# Side-chain swaps in a minibinder for a putative pterin-4-alpha-carbinolamine dehydratase

The target is a putative bacterial pterin-4-alpha-carbinolamine dehydratase.

Target sequence: MENKLLSSQEIQELRKSLPTWEEAEGKLVKRFKFTNFIEAFGFMTKIAIISESLSHHPEWTNIYSEVIIRLSTHDMGGITMLDYKLAKAIDAIKYE

Starting binder: SVPGLKRIMRNAVKGMDAMAKGLAKKSGDPKLKKFGDNFMKKLKKKVKKTFARLPKLNTEERIAALFPLVDIGEKNLLKMIKYVKENQ

Structure prediction before any mutation:
Amino acid sequence: MENKLLSSQEIQELRKSLPTWEEAEGKLVKRFKFTNFIEAFGFMTKIAIISESLSHHPEWTNIYSEVIIRLSTHDMGGITMLDYKLAKAIDAIKYE
Amino acid sequence: SVPGLKRIMRNAVKGMDAMAKGLAKKSGDPKLKKFGDNFMKKLKKKVKKTFARLPKLNTEERIAALFPLVDIGEKNLLKMIKYVKENQ
Repeated sequence: MENKLLSSQEIQELRKSLPTWEEAEGKLVKRFKFTNFIEAFGFMTKIAIISESLSHHPEWTNIYSEVIIRLSTHDMGGITMLDYKLAKAIDAIKYE
Repeated sequence: SVPGLKRIMRNAVKGMDAMAKGLAKKSGDPKLKKFGDNFMKKLKKKVKKTFARLPKLNTEERIAALFPLVDIGEKNLLKMIKYVKENQ
């Protein structure tokens, strides 16, 4: 599985495919803002489904219509391919 | 896991049901209450049918089967919010 730390070169390359995610304190971070809580709830429900399916769960914060997702692999002390897989799956969520 | 996915979805449906009932109560409009009750009844039926299929599906298929259920709930709740806002 993709539970190994990525080299600096690998991280740099994979981040090209995730241009809207920031790197902060060893984590991939992205902020999502919605019009209301119902949209945020639906979004978080889809993330929960993906996370359970991948057996990999984010650190996240929700305040009303805003959701902040922080991804890392705590057991490895950094970012792994599994974090990138989850980030890509989250970016693929449609919320029109 | 299938039991975990079912638990997540059941809890989400309970939350959606509570939101629909809260919106209907706030509006005091029996038409909105009927709309909320009707869509939740249909959604719960679809959830039950989908749950029966989950063990036979792979990971990607399970996600594809569950996401539309979330969409149905969200879309109908948004209609209720719009109705309440337009009738304030």

All structures and binding outcomes here are computational predictions, and none has been measured.

## Round 1: Gln16, Pro67, Tyr71

Problem: The binder's Met16 touches target Phe41. On its third helix, Phe67 meets target Lys46, Ile49, Ile50 and Ile93, and Asp71 salt-bridges to Lys46. How do glutamine, proline and tyrosine in their respective places alter recognition?

Solution: Predicted recognition worsens sharply, with no reliable placement. Proline probably disrupts the helix, while tyrosine cannot form the salt bridge. The starting design remains the template, the best so far.

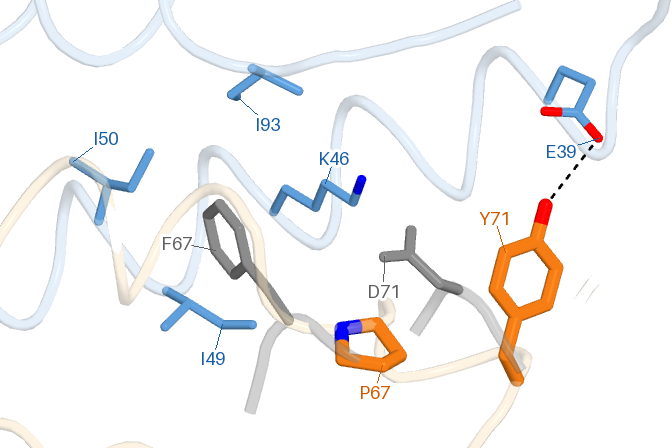
Pro67 and Tyr71 near target Lys46 and Ile49, with old side chains gray, new ones orange and target residues blue. The close-ups each come from a single predicted structure, whose polar contacts are dashed; the text counts only contacts that most of the models share.

## Round 2: Asp74, Met77, Ile78

Problem: Glu74 lies against target Glu39, Leu77 against Ile38, and Leu78 against both. True or false: aspartate, methionine and isoleucine in their respective places would cost binding.

Solution: True, much predicted binding is lost, so the template stands. Met77 keeps Ile38, but Asp74 only grazes the target, Ile78 loses Ile38, and binder Met16 leaves Phe41. Thinner hydrophobic coverage may be responsible.

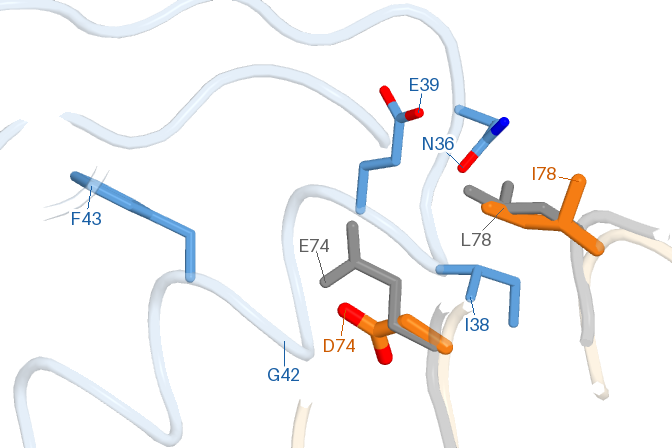
Asp74 and Ile78 near target Ile38 and Glu39.

## Round 3: Val19, Met66, Ala67

Problem: Met19 touches target Phe41, Leu66 touches Ile49, and Phe67 covers the isoleucine patch. Would valine, methionine and alanine in their respective places make the binder stick better?

Solution: No, predicted binding is far worse, and the template stays. No dependable complex emerges, perhaps because alanine leaves the patch bare.

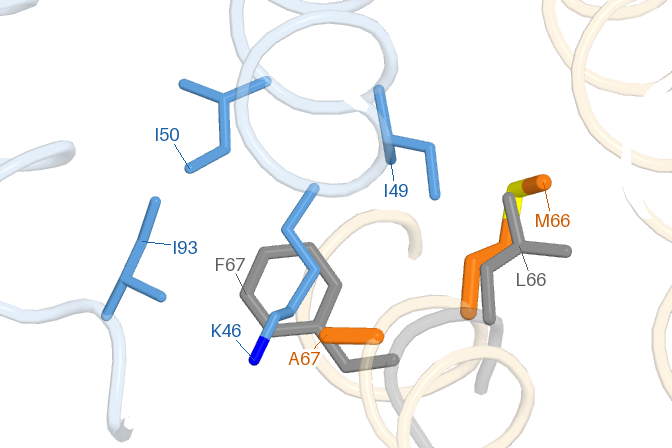
Ala67 and Met66 near target Ile49 and Ile50.

## Round 4: Phe16

Problem: Met16, on the first helix, rests against target Phe41. Is phenylalanine in its place a good or bad idea?

Solution: Good idea: predicted affinity rises, making this the template. Phe16 keeps that partner, while binder Met19 gains target Phe37 and Glu74 gains Ile38. The rigid ring probably fits its aromatic neighbour more snugly.

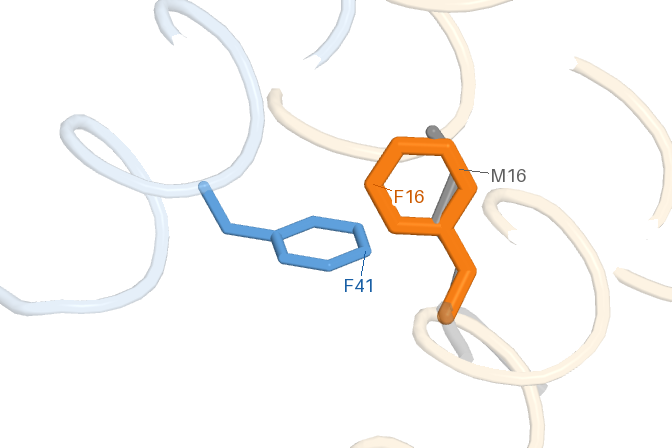
Phe16 beside target Phe41.

## Round 5: Lys78

Problem: Leu78 contacts target Ile38 and Glu39. Lysine in its place: keep or toss?

Solution: Either, as predicted binding hardly moves; the template retains leucine. Lysine salt-bridges to Glu39 and hydrogen-bonds to the target's Glu96 backbone but loses Ile38, apparently an even trade.

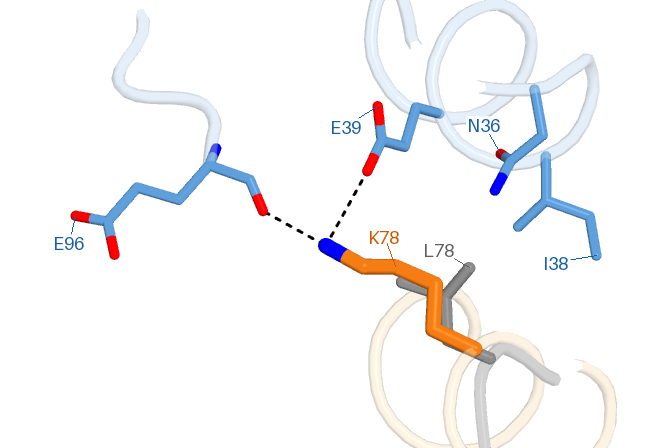
Lys78 near target Ile38, Glu39 and Glu96.

## Round 6: Gln59, Met67, Ser70

Problem: Thr59 touches target Ser53, Phe67 the isoleucine patch, and Val70 Gly42, Thr45 and Lys46. How would binding shift with glutamine, methionine and serine in their respective places?

Solution: It would likely weaken greatly, so the template stands. Gln59 and Ser70 hydrogen-bond to the backbones of Ser53 and Gly42, but Met67 misses Ile50. The new bonds seem poor compensation for lost nonpolar surface.

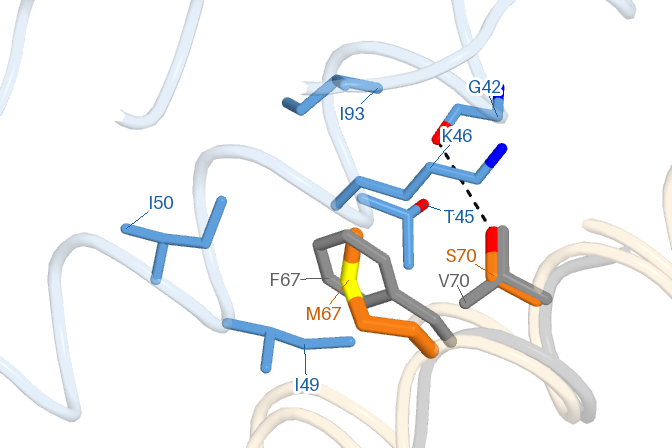
Met67 and Ser70 near target Gly42, Lys46 and Ile50.

## Round 7: Val8, Lys68, Asp81

Problem: Ile8 touches target Ala48 and Glu52, Pro68 has no steady partner, and Ile81 touches Ile38. How do valine, lysine and aspartate in their respective places alter recognition?

Solution: Predicted recognition improves, and all three enter the template. Val8 adds Ile49, Lys68 stays unengaged, and Asp81 keeps Ile38. Binder Met19 gains Ile38, though contacts from Ser1, Thr59 and Ile63 are lost. Valine may fit better, or removing proline may steady the third helix; neither is isolated.

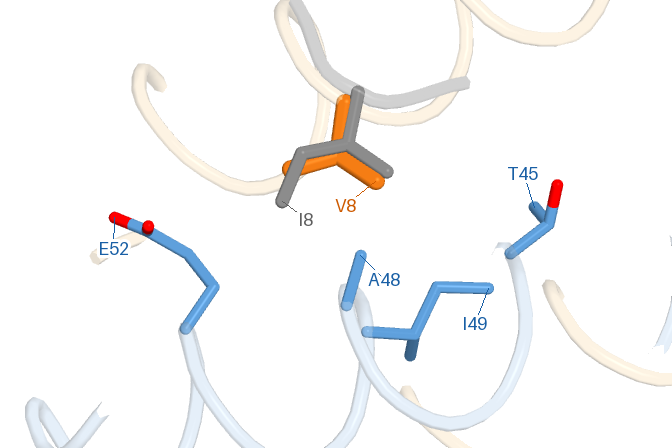
Val8 near target Ala48, Ile49 and Glu52.

## Round 8: His8, Val12, Tyr67

Problem: Val8 contacts target Ala48, Ile49 and Glu52, Ala12 contacts Thr45, and Phe67 covers the isoleucine patch. True or false: histidine, valine and tyrosine in their respective places would cost binding.

Solution: True, predicted binding falls steeply; the template is unchanged. Val12 and Tyr67 keep their partners, and His8 and Tyr67 add backbone hydrogen bonds. However, binder Met19 loses Ile38 and Val70 loses Thr45, suggesting that extra bulk displaces the helices.

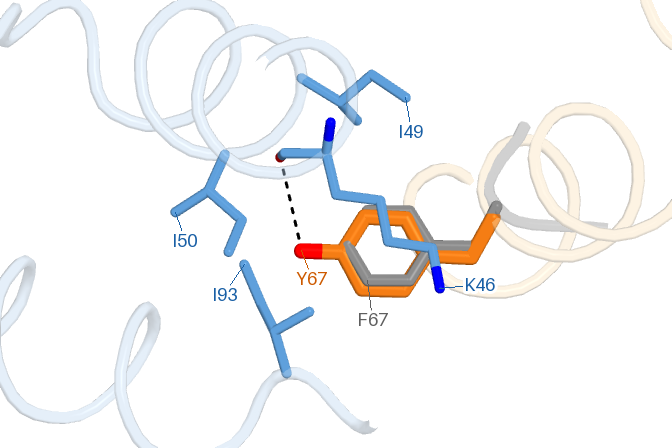
Tyr67 among target Lys46, Ile49, Ile50 and Ile93.

## Round 9: Ala4, Lys77, Ile78

Problem: Gly4 skims target Glu52, Leu77 touches Ile38, and Leu78 touches Ile38 and Glu39. Would alanine, lysine and isoleucine in their respective places help the binder stick?

Solution: No, predicted binding is much worse, so the template stays. Lys77 still meets Ile38, and binder Phe16 gains it, but Ile78 disengages, Asp81 loses Ile38 and Leu5 loses Glu52. Charge may suit hydrophobic Ile38 less well than Leu77 does.

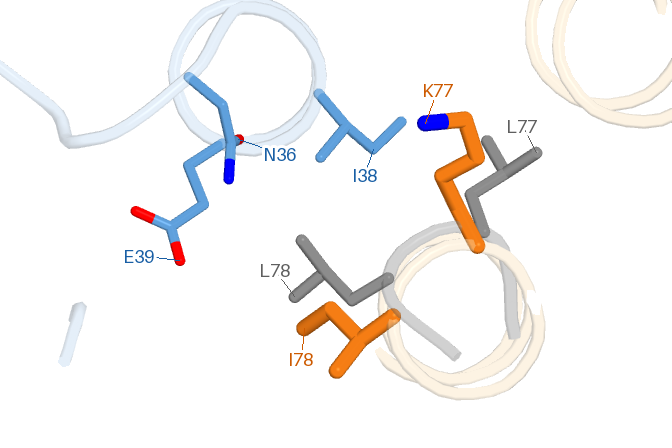
Ile78 and Lys77 near target Ile38 and Glu39.

## Round 10: Ile59

Problem: Thr59 now only brushes target Ser53. Is isoleucine in its place a good or bad idea?

Solution: Neither: predicted binding holds steady, and the template retains threonine. Isoleucine is equally peripheral, which probably explains the indifference.

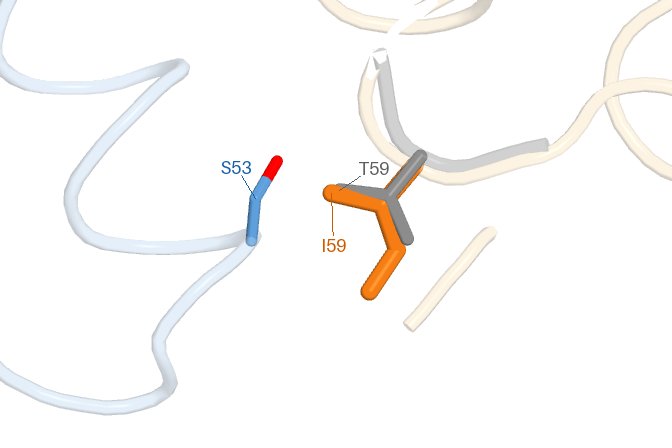
Ile59 near target Ser53.

## Round 11: Val63, Asp67, Ser78

Problem: Ile63 touches target Ser53, Phe67 the isoleucine patch, and Leu78 Ile38 and Glu39. Valine, aspartate and serine in their respective places: keep or toss?

Solution: Toss, as predicted binding worsens greatly. Val63 shifts to Ile49, Ser78 only grazes Ile38, and Asp67 retains just Lys46. Abandoning the three isoleucines is a plausible cause.

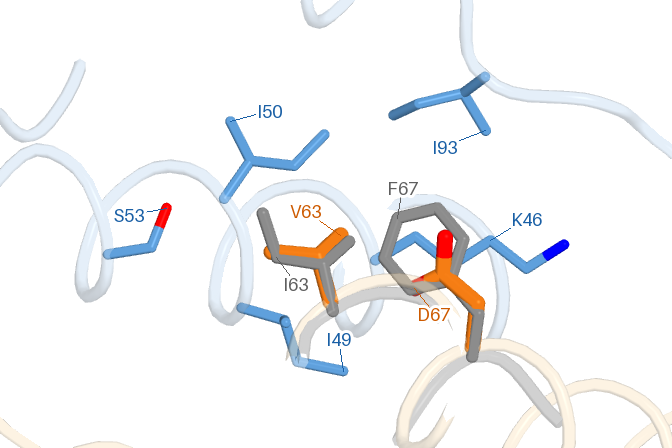
Asp67 and Val63 near target Lys46, Ile49 and Ser53.

## Round 12: Gln74

Problem: Glu74 lies against the like-charged target Glu39. How would binding shift with glutamine in its place?

Solution: It would probably not shift, and the template keeps glutamate. Glutamine preserves the contact without the charge, suggesting that the repulsion costs little.

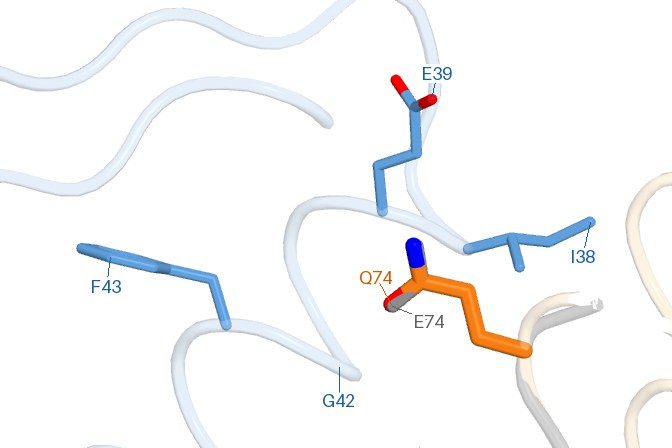
Gln74 near target Ile38 and Glu39.

## Round 13: Tyr8, Gly12, Ile67

Problem: Val8 meets target Ala48, Ile49 and Glu52, Ala12 meets Thr45, and Phe67 spans the isoleucine patch. How do tyrosine, glycine and isoleucine in their respective places alter recognition?

Solution: Predicted recognition worsens, and the template stands. Tyr8 loses Ile49, Gly12 makes only faint contact, and Ile67 loses Ile49 and Ile93. This reduced coverage likely outweighs binder Phe16's new contact with target Gly42.

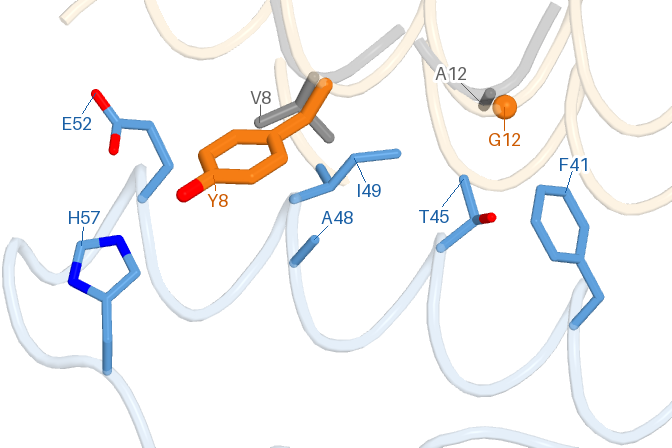
Tyr8 and Gly12 near target Thr45, Ala48 and Ile49.

## Round 14: Gln23, Tyr66, Lys70

Problem: Leu23 skims target Ile38, Leu66 touches Ile49, and Val70 sits against Gly42, Thr45 and Lys46. True or false: glutamine, tyrosine and lysine in their respective places would cost binding.

Solution: True, the predicted loss is large, and the template stays. The binder finds no convincing position. The larger residues may crowd the target's helix, with Lys70 also repelling Lys46.

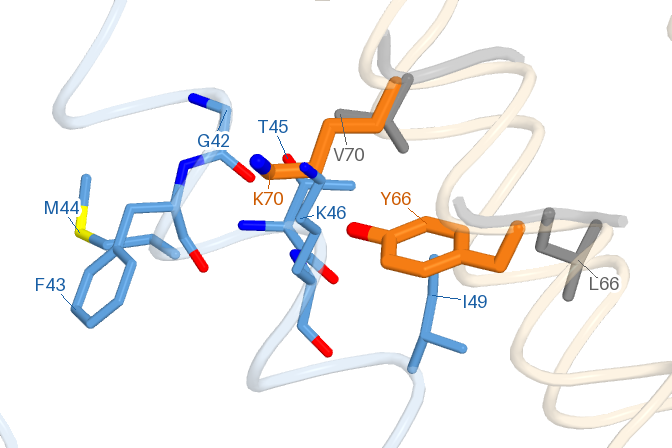
Lys70 and Tyr66, overlaid on the template's pose, near target Gly42, Lys46 and Ile49.

## Round 15: Glu4, Glu16, Leu70

Problem: Gly4 brushes target Glu52, Phe16 meets Phe41, and Val70 touches Gly42, Thr45 and Lys46. Would glutamate in place of both Gly4 and Phe16, with leucine in place of Val70, improve sticking?

Solution: No, predicted binding is worse, leaving the template unchanged. Glu4 nears like-charged Glu52, Glu16 hardly reaches Phe41, and Leu70 trades Gly42 for Ile49. Any of these could contribute.

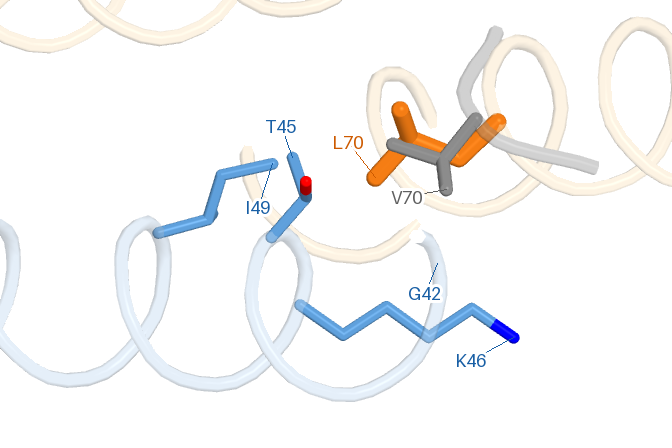
Leu70 near target Gly42, Thr45, Lys46 and Ile49.

## Round 16: Glu71

Problem: Asp71 salt-bridges to target Lys46. Is glutamate in its place a good or bad idea?

Solution: Neither: predicted binding is about level, so aspartate stays. Glutamate also lies along Lys46 but keeps the bridge, which is probably what matters.

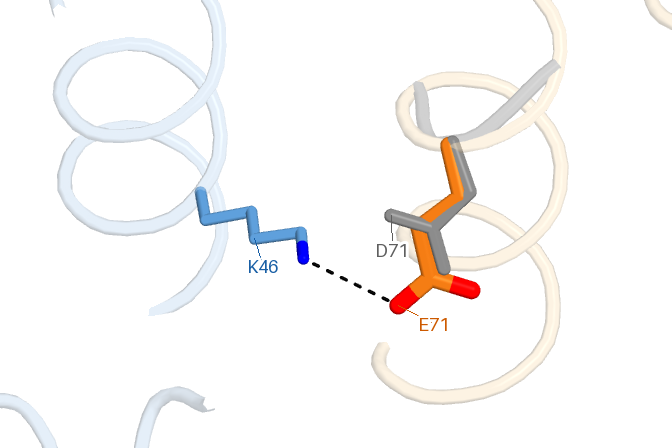
Glu71 beside target Lys46.

## The final design

The best design comes from round 7 and carries Val8, Phe16, Lys68 and Asp81. It is predicted to bind far better than the start, with a confidently modelled interface.

Final binder: SVPGLKRVMRNAVKGFDAMAKGLAKKSGDPKLKKFGDNFMKKLKKKVKKTFARLPKLNTEERIAALFKLVDIGEKNLLKMDKYVKENQ

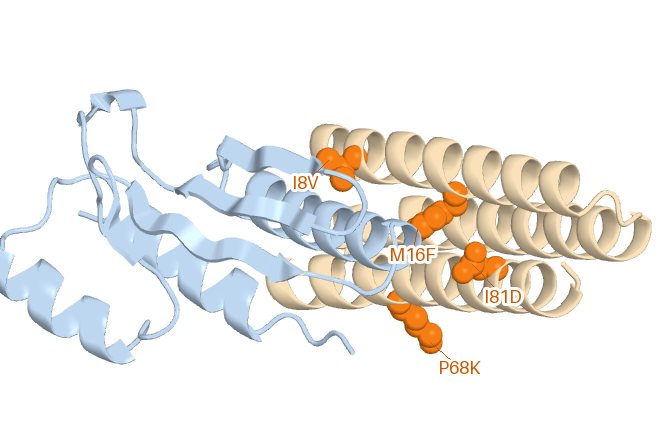
The final complex, with target pale blue, binder pale orange and changed side chains as orange spheres.

## What this target wants

The predictions favor hydrophobic coverage from two binder helices. On the first, they favor aromatic Phe16 against target Phe41, Met19 across Phe37, Ile38 and Phe41, Leu5 and compact Val8 near Ile49, and small Ala12 against Thr45.

On the third, they favor Leu66 against target Ile49, Phe67 over the isoleucine patch, Val70 beside Gly42, and Leu77 against Ile38. Either acid at binder position 71 pairs with target Lys46. Isoleucine at 59, glutamine at 74 and lysine at 78 are tolerated without predicted gain.

The predictions discourage replacing the binder's Phe67 or Val70, enlarging Val8, or making position 16 polar, although those swaps always came with others. Added hydrogen bonds never improved predicted binding.